# Stepwise editing of a nanobody against a bacterial HNH endonuclease motif protein

The target was a bacterial protein containing the HNH endonuclease signature motif.

Target sequence: MRSKNKPAPTKAEKAHADRLASMACVVCGSPGPSTVHHIKQRSFWYCVPLCQDCHQGPMLGIHGQKRAWTLAKMDETDALAATIERLNG

Starting nanobody, numbered sequentially along the chain: QVQLQESGGGLVQTGGSLRLSCKASGRTISDFTMAWSRQAPGKQREFVASIMYIGGYTYYSGSVKGRFTVSRDNAKETVYLQMNDLKPEDSAVYYCAATEYDPRRGYYSDKVYWGRGTQVTVSS

Backbone model:
């Protein structure tokens, strides 16, 4: 089955992403602005702030060899928990 | 609680080198990821380089990789940015930043301490 329709984010979802983009990387602590990594493609709420290297880097990033994540002893669930704690914080 | 003071900026010719320093006071920086960012007039602040608290791993933006080197000396509470092969597009105010790792929680705080910045100007 194919899904081609991904609705644009609501105003609230965009504000959430913008807030995360201003945060330090949850994995390595590099200051913002961060990219926003979506853990679940179906939801604009399941996201975490990552620097470019921890997001897209071929060695360090979640989409590559994940070395930064391994060093931090962190998976995406840990990163989401940390992000939620920052938001309430 | 943490104060950061940058130094070492100035005017340099294209192709030249500068070494920036960032002295921390108030607290030790051994539990901090330290970073450099820069901002040119009319542009957003952009990431330059960082040195991770755990493992001492370094990260660089694509625009500076191979030319800049970040390092730290925890005994002196100081972080350095060695900038080689400078280009006019490297002209900016350079800011030091510190993000605390919280070992009890196992992740980094969202609080970032920023320095006041040091100007780097690279002439053509």
């Amino acid at each position: 089955m194919r899904s081609k329709n991904k609705p644009a984010p609501t105003k609230a979802e965009k504000a959430h992403a913008d807030r995360l983009a201003s945060m330090a990387c949850v994995v390595c602590g590099s200051p913002g602005p961060s990219t926003v990594h979506h853990i679940k493609q179906r939801s604009f709420w399941y996201c975490v702030p990552l620097c470019q290297d921890c997001h897209q880097g071929p060695m360090l990033g979640i989409h590559g060899q994940k070395r930064a994540w391994t060093l931090a002893k962190m998976d995406e669930t840990d990163a989401l928990a940390a992000t939620i704690e920052r938001l309430n914080g | 609680q943490v104060q950061l003071q940058e130094s070492g900026g100035g005017l340099v010719q294209t192709g030249g080198s500068l070494r920036l320093s960032c002295k921390a006071s108030g607290r030790t920086i051994s539990d901090f990821t330290m970073a450099w960012s820069r901002q040119a007039p009319g542009k957003q602040r952009e990431f330059v380089a960082s040195i991770m608290y755990i493992g001492g791993y370094t990260y660089y933006s694509g625009s500076v990789k191979g030319r800049f080197t970040v390092s730290r000396d925890n005994a002196k509470e100081t972080v350095y940015l060695q900038m080689n092969d400078l280009k006019p597009e490297d002209s900016a105010v350079y800011y030091c930043a510190a993000t605390e790792y919280d070992p009890r929680r196992g992740y980094y705080s969202d609080k970032v301490y920023w320095g006041r910045g040091t100007q780097v100007t690279v002439s053509s």

All structures and outcomes reported here were predicted by a model, not measured experimentally.

## Step 1

The starting design, serving as the first template, received p.Thr33Ala, p.Tyr57Glu and p.Tyr108Trp. Binder Thr33 (CDR1) and Tyr108 (CDR3) had lain against target Cys28 and Gly29, each hydrogen-bonding to the Cys28 backbone, while Tyr57 (CDR2) had touched target Leu71. The variant behaved as a compromised binder in the prediction and was dropped. It could not be placed reliably, and no single edit could be blamed.

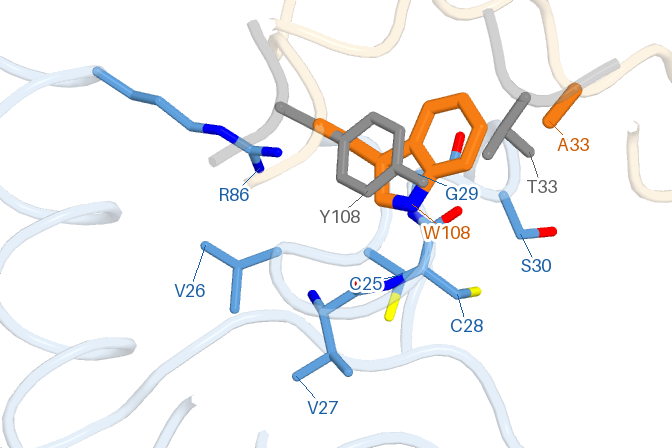
Edits p.Tyr108Trp and p.Thr33Ala near target Cys28, Gly29 and Arg86, with old side chains gray, new ones orange and target residues blue. Here and below, any dashes link polar atoms that lie close in one sampled model; the text goes by what most predictions agree on, which may be fewer bonds.

## Step 2

Edits p.Thr99Ser, p.Ser109Tyr and p.Asp110Arg all fell in CDR3. Binder Thr99 had hydrogen-bonded to the target Gly29 backbone; Ser109 had grazed target Arg86, and Asp110 had rested against it. Introducing them decreased predicted affinity, so the template stood. No dependable binding mode emerged, although replacing an acid with arginine beside target Arg86 may have caused repulsion.

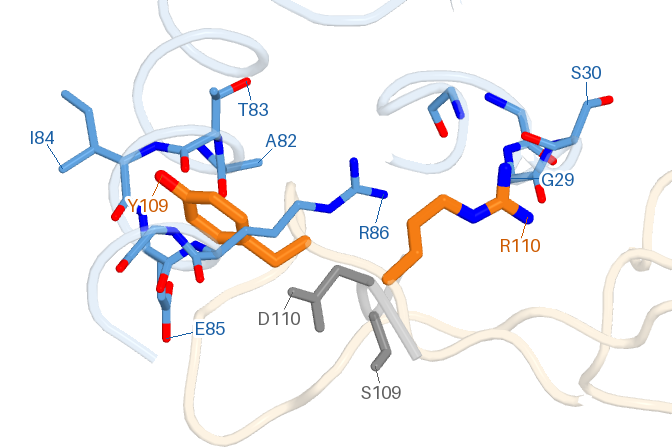
Edits p.Ser109Tyr and p.Asp110Arg, overlaid on the template pose near target Glu85 and Arg86.

## Step 3

Edits p.Thr33His and p.Val112Phe replaced the binder threonine bonded to target Cys28 and a CDR3 valine touching target Pro31. The model suggested lower affinity than before, and neither was kept. The variant's placement was uncertain; either ring may have been too bulky so close to the target loop.

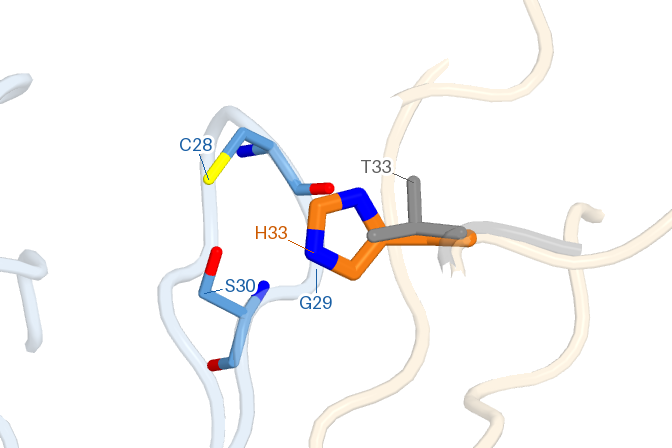
Edit p.Thr33His, overlaid on the template pose beside target Cys28, Gly29 and Ser30.

## Step 4

Edit p.Tyr107Asn shortened a CDR3 residue that had contacted target Ala82 and hydrogen-bonded to Glu85, both helical residues. With it, the binder was expected to bind less tightly, and the template was retained. No trustworthy complex was obtained. This particular template may have depended on the ring's packing.

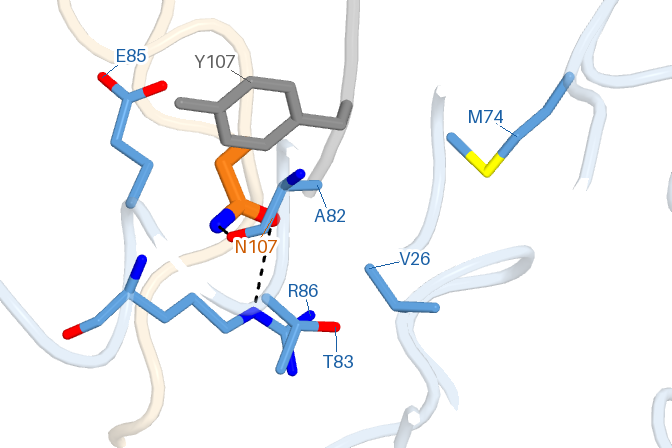
Edit p.Tyr107Asn near target Val26, Ala82, Glu85 and Arg86.

## Step 5

Edits p.Tyr108Arg and p.Val112Gln altered the binder residues covering target Val27 to Gly29 and Pro31, respectively. Once they were made, the modelled interaction was undermined, and both were discarded. The geometry remained unresolved, but charged or polar side chains plausibly suited these largely nonpolar surfaces poorly.

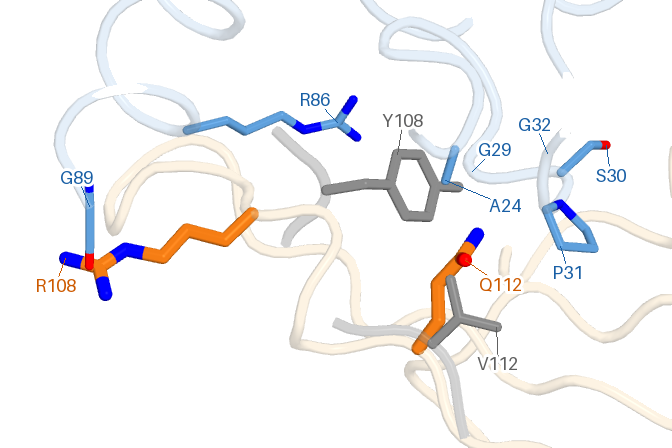
Edits p.Tyr108Arg and p.Val112Gln, overlaid on the template pose near target Gly29, Pro31 and Arg86.

## Step 6

Edits p.Met52His, p.Tyr59Phe and p.Tyr108Met were combined. All three original binder residues had touched target Cys28, and Tyr59 (CDR2) had also reached target Asp53 and Leu60. Binding was expected to decrease relative to the template, which was kept. The model found no convincing arrangement, perhaps because so much of the packing around target Cys28 changed at once.

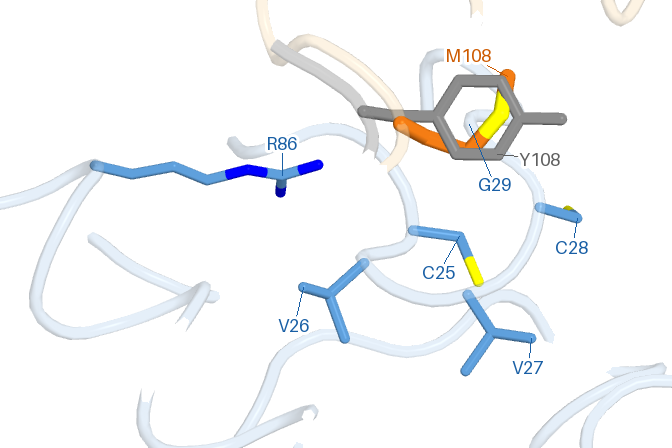
Edit p.Tyr108Met beside target Cys25 to Gly29 and Arg86.

## Step 7

This step made p.Gly55Ala, p.Arg105Phe and p.Tyr107Trp. Binder Gly55 (CDR2) had only brushed target Leu71, whereas Arg105 (CDR3) had formed a salt bridge, and Tyr107 a hydrogen bond, with target Glu85. The variant was predicted to be a poorer binder and was set aside. Its position was doubtful, though losing the charge partner of target Glu85 was one possible cause.

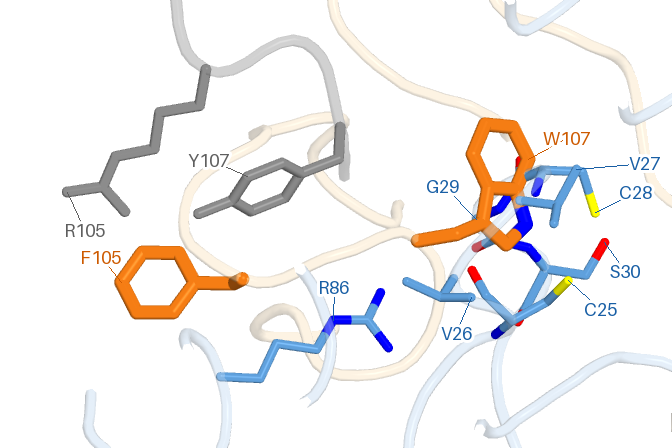
Edits p.Tyr107Trp and p.Arg105Phe, overlaid on the template pose with target Cys25 to Ser30 and Arg86.

## Step 8

Edits p.Thr33Tyr and p.Met52Ile changed two binder residues lying against target Cys28. Introducing the pair lowered computed affinity, leaving the template unchanged. No reliable contacts could be read. Tyrosine may have been too long to reproduce threonine's backbone hydrogen bond, or branched isoleucine less adaptable than methionine.

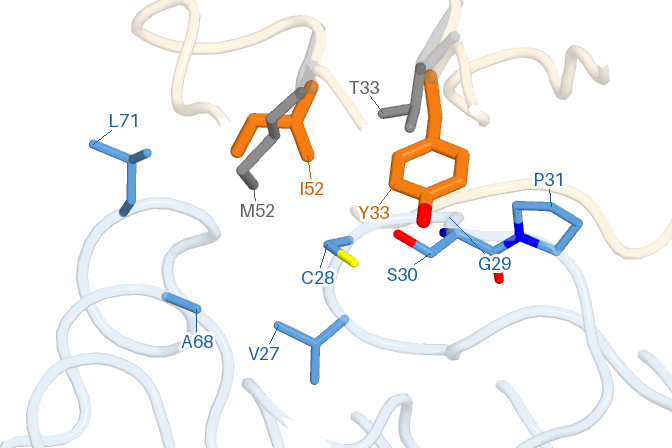
Edits p.Thr33Tyr and p.Met52Ile, overlaid on the template pose near target Cys28, Gly29 and Leu71.

## Step 9

Edit p.Ala35Lys replaced a CDR1 methyl group that had rested on target Pro31. The model suggested that affinity fell, and the edit was rejected. Although the complex was poorly defined, a long, charged side chain probably fitted badly in a small nonpolar contact.

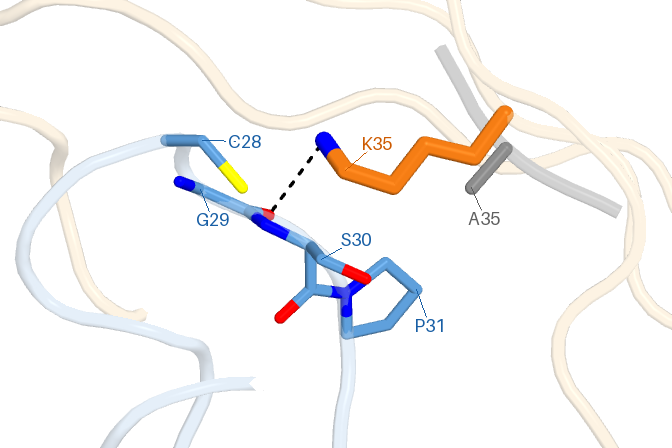
Edit p.Ala35Lys beside target Ser30 and Pro31.

## Step 10

Edit p.Tyr57Arg exchanged the binder ring that had leaned on target Leu71. With arginine there, the binder was expected to bind less tightly, so the template remained. No credible pose resulted, but the new positive charge may have been unwelcome near target Arg67.

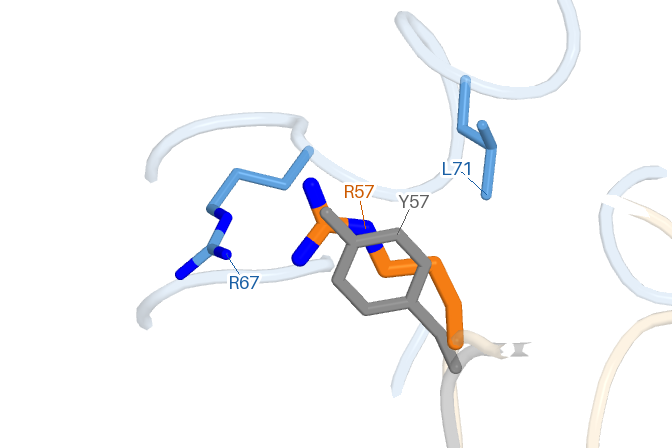
Edit p.Tyr57Arg near target Arg67 and Leu71.

## Step 11

Edit p.Ala97Tyr enlarged a CDR3 residue that had touched target Pro31. Once it was made, the predicted interaction was weakened, and it was not kept. The binder could not be positioned with confidence; as at binder position 35, room beside the proline seemed limited.

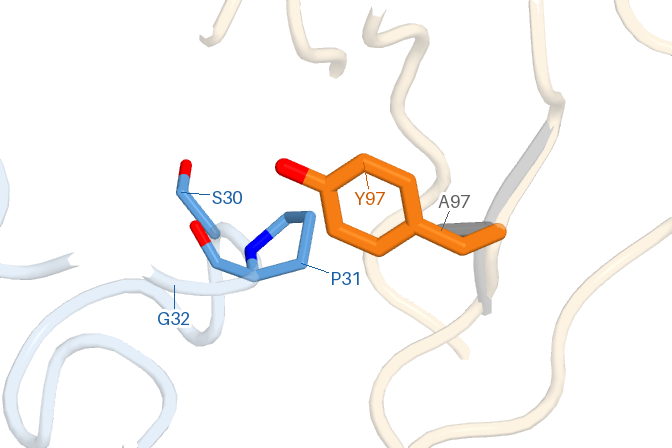
Edit p.Ala97Tyr, overlaid on the template pose beside target Ser30, Pro31 and Gly32.

## Step 12

Edit p.Tyr59Ser removed the binder ring that had contacted target Cys28, Asp53 and Leu60. Binding was expected to increase, and this variant became the template. Ser59 hydrogen-bonded to target Asp53, suggesting that a short hydroxyl side chain suited the carboxylate better than a bulky ring. Elsewhere, binder Asp110 gained a hydrogen bond to the target Ala24 backbone, while Ser50 lost its bond to target Ser30 and Ala97 its contact with target Pro31.

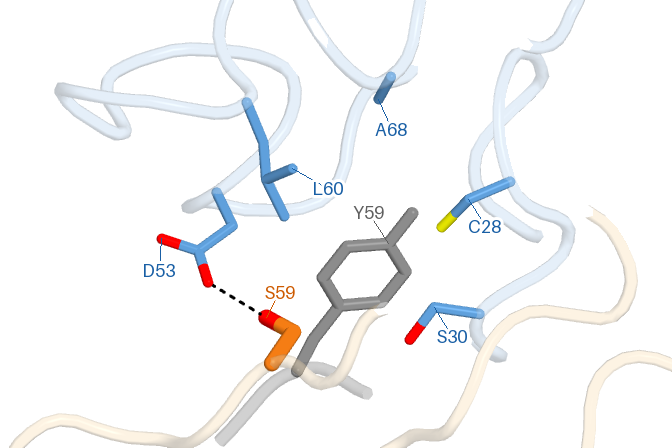
Edit p.Tyr59Ser near target Cys28, Asp53 and Leu60.

## Step 13

Edits p.Thr33Leu and p.Tyr57His followed. Binder Thr33 had retained its bond to the target Cys28 backbone, and Tyr57 now lay against target Leu60, Arg67 and Leu71, hydrogen-bonding to Arg67. The variant behaved as a severely compromised binder in the model and was dropped. It had no well-defined placement. Leucine could not supply threonine's hydrogen bond, but the histidine may also have contributed.

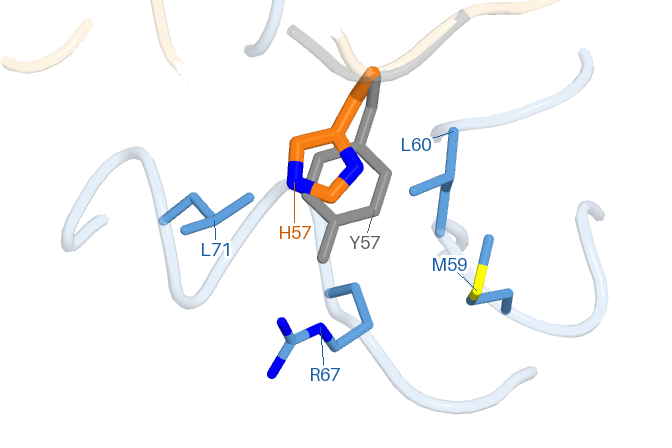
Edit p.Tyr57His, overlaid on the template pose near target Leu60, Arg67 and Leu71.

## Step 14

Edits p.Tyr108Phe and p.Val112Ala trimmed the binder residues covering target Val27 to Gly29 and Pro31. Introducing them left predicted affinity about the same, and the template was not replaced. Phe108 kept the ring contacts and a main-chain hydrogen bond to target Arg86, suggesting that the hydroxyl was dispensable. Ala112 scarcely reached target Pro31, but binder Ala97 regained that contact and Ser109 made a backbone hydrogen bond with target Arg86, possibly compensating.

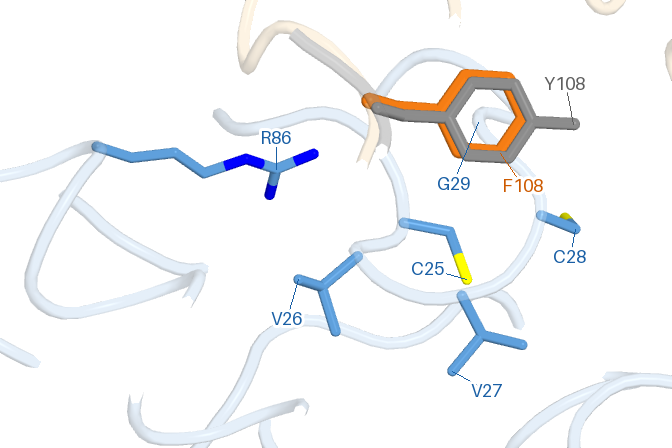
Edit p.Tyr108Phe beside target Val27, Cys28, Gly29 and Arg86.

## Step 15

Edits p.Tyr57Gln and p.Tyr107Asn substituted amides for two binder rings, the first contacting target Leu60, Arg67 and Leu71, the second target Ala82 and Glu85. The model suggested higher affinity than before, and both entered the template. Gln57 preserved the packing and the hydrogen bond to target Arg67. Asn107 touched target Ala82 and hydrogen-bonded to target Arg86 and the Val26 backbone, apparently bridging helix and loop. Because p.Tyr107Asn alone had fared worse in step 4, its effect probably depended on Ser59, Gln57 or both.

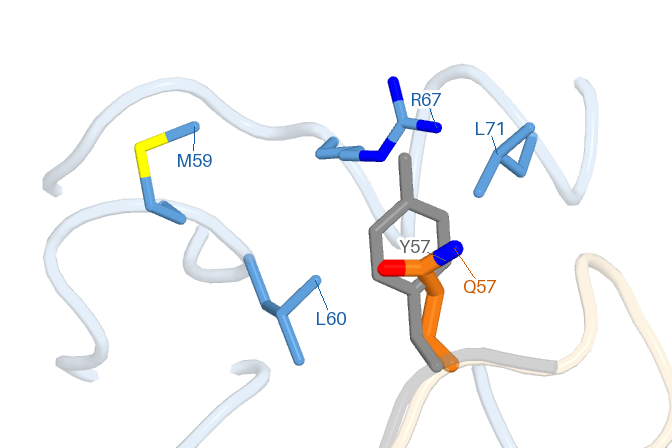
Edit p.Tyr57Gln near target Leu60, Arg67 and Leu71.

## Step 16

This step combined p.Asp31Asn, p.Thr58Pro and p.Tyr108Phe. Binder Asp31 (CDR1) had made no persistent contact, Thr58 (CDR2) had skimmed target Asp53 and Leu60, and Tyr108 had covered target Val27 to Gly29, hydrogen-bonding to the Cys28 backbone. With these edits, the binder was expected to bind more tightly, and all were carried forward.

Asn31 remained out of steady contact, and Pro58 only grazed target Leu60. Phe108 lost the hydrogen bond but extended to target Val26, while binder Met52 reached target Ala68 and Leu71. Binder Asn107 exchanged its earlier hydrogen bonds for one to the target Ala82 backbone, and Ile54 left target Ala72. Broader nonpolar packing may have explained the gain, although no edit was isolated.

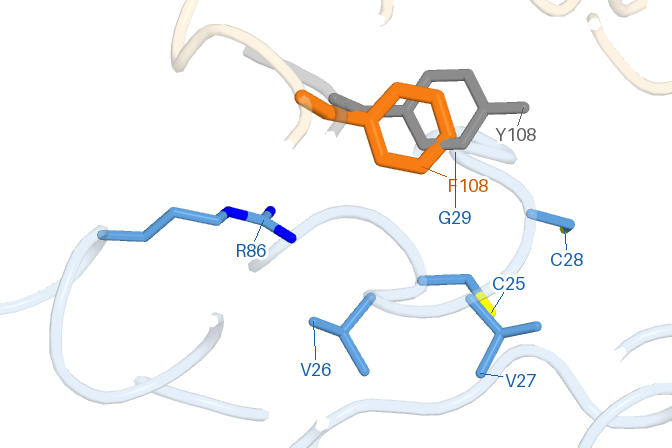
Edit p.Tyr108Phe beside target Val26 to Gly29.

## Step 17

Edit p.Met52Ser shortened the CDR2 side chain spanning target Cys28, Ala68 and Leu71. Once it was made, the modelled interaction was greatly undermined, so methionine was retained. Ser52 kept only a glancing contact with target Cys28. Binder Gln57 also lost its hydrogen bond to target Arg67 and its packing against Leu71, and Asn107 its packing against target Arg86. Methionine had probably both filled a hydrophobic space and steadied other contacts.

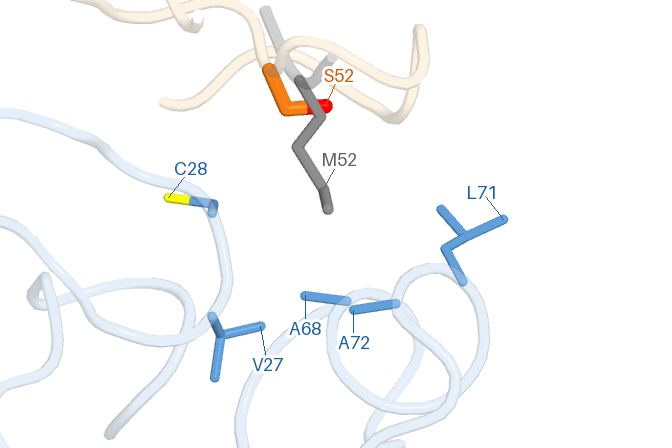
Edit p.Met52Ser near target Cys28, Ala68 and Leu71.

## Step 18

Edits p.Ser50Arg, p.Ser59Tyr and p.Asp110Leu were made together. Binder Ser50 (CDR2) and Asp110 had lightly touched target Ser30 and Arg86, respectively, and Ser59 had hydrogen-bonded to target Asp53. Binding was expected to decrease sharply, and the template stood.

The binder shifted. Arg50 formed a salt bridge with target Asp53, Tyr59 met target Leu60, and Leu110 contacted target Val26 and Arg86. Binder Asp102 paired with target Arg86, but Arg105 brought a like charge close to it. Binder Met52 and Ile54 both left target Leu71, and the new salt bridges apparently did not repay that loss.

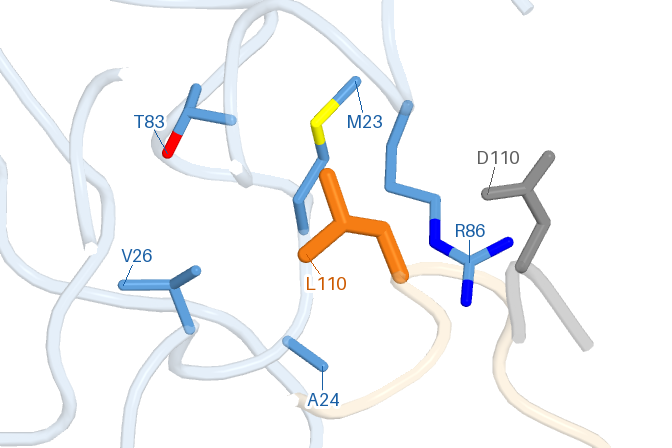
Edit p.Asp110Leu near target Ala24, Val26 and Arg86.

## Step 19

This step made p.Ala35Gly, p.Ile54Val and p.Gly55Arg. Binder Ala35 had rested on target Pro31, while in CDR2 Ile54 had contacted target Leu71 and Gly55 had brushed it. The variant was predicted to be a much poorer binder and was discarded. Val54 and Arg55 both touched target Leu71, but Gly35 hardly reached Pro31. Binder Phe47 and Ser50 gained contacts around target Ser30, whereas Met52 lost target Ala68 and Asn107 lost its hydrogen bond to target Glu85 and its packing against Arg86. These changes did not clearly explain so large a drop.

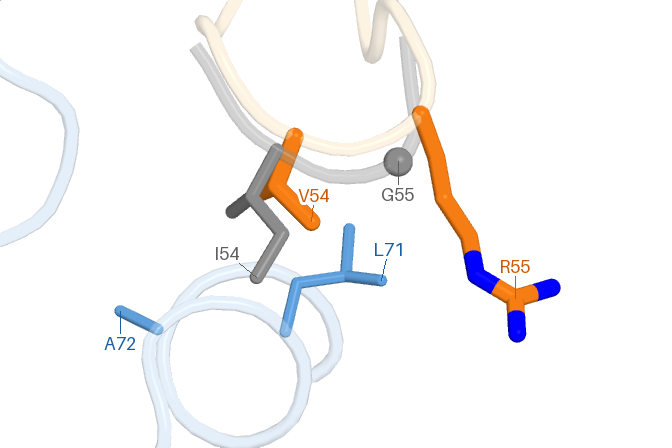
Edits p.Ile54Val and p.Gly55Arg beside target Leu71 and Ala72.

## Final design and target preferences

The best design arose in step 16 and carried p.Asp31Asn, p.Tyr57Gln, p.Thr58Pro, p.Tyr59Ser, p.Tyr107Asn and p.Tyr108Phe. It was predicted to bind far better than the starting nanobody, with a confidently modelled interface.

Final sequence: QVQLQESGGGLVQTGGSLRLSCKASGRTISNFTMAWSRQAPGKQREFVASIMYIGGQPSYSGSVKGRFTVSRDNAKETVYLQMNDLKPEDSAVYYCAATEYDPRRGNFSDKVYWGRGTQVTVSS

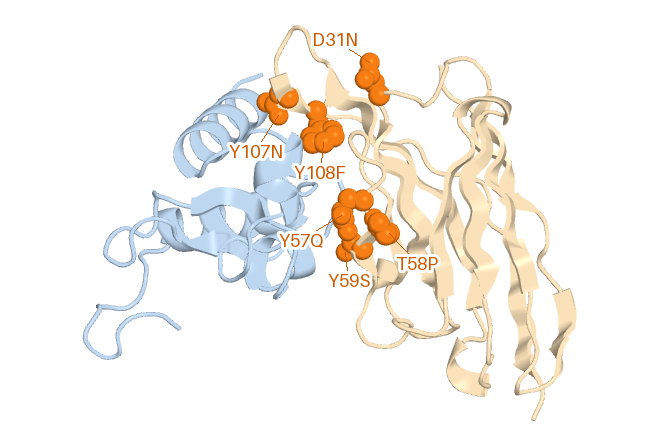
The final complex, with the target pale blue, the binder pale orange and side chains differing from the start as orange spheres.

The predictions favored close coverage of the target loop from Val26 to Pro31. Binder Thr33 and Thr99 offered short hydroxyl side chains to its backbone, Phe108 supplied a nonpolar ring, and Ala35, Val112 and framework Trp114 surrounded the proline. Binder Met52 provided a long hydrophobic link from that loop to target Ala68 and Leu71, with Ile54 alongside.

At the target's charged helical residues, the predictions favored mostly neutral polar partners: binder Ser59 for Asp53, Gln57 for Arg67 and, in that setting, Asn107 for Glu85 and the Ala82 backbone. Binder Arg105 added a salt bridge to target Glu85.

The clearest changes to avoid, each tested alone, were serine at binder position 52, lysine at 35, tyrosine at 97 and arginine at 57. Every variant replacing binder Thr33 also fared worse, though always alongside other edits. Overall, the predictions favored preserving the hydrophobic contacts with target Cys28 and Leu71 over adding bulk or new salt bridges.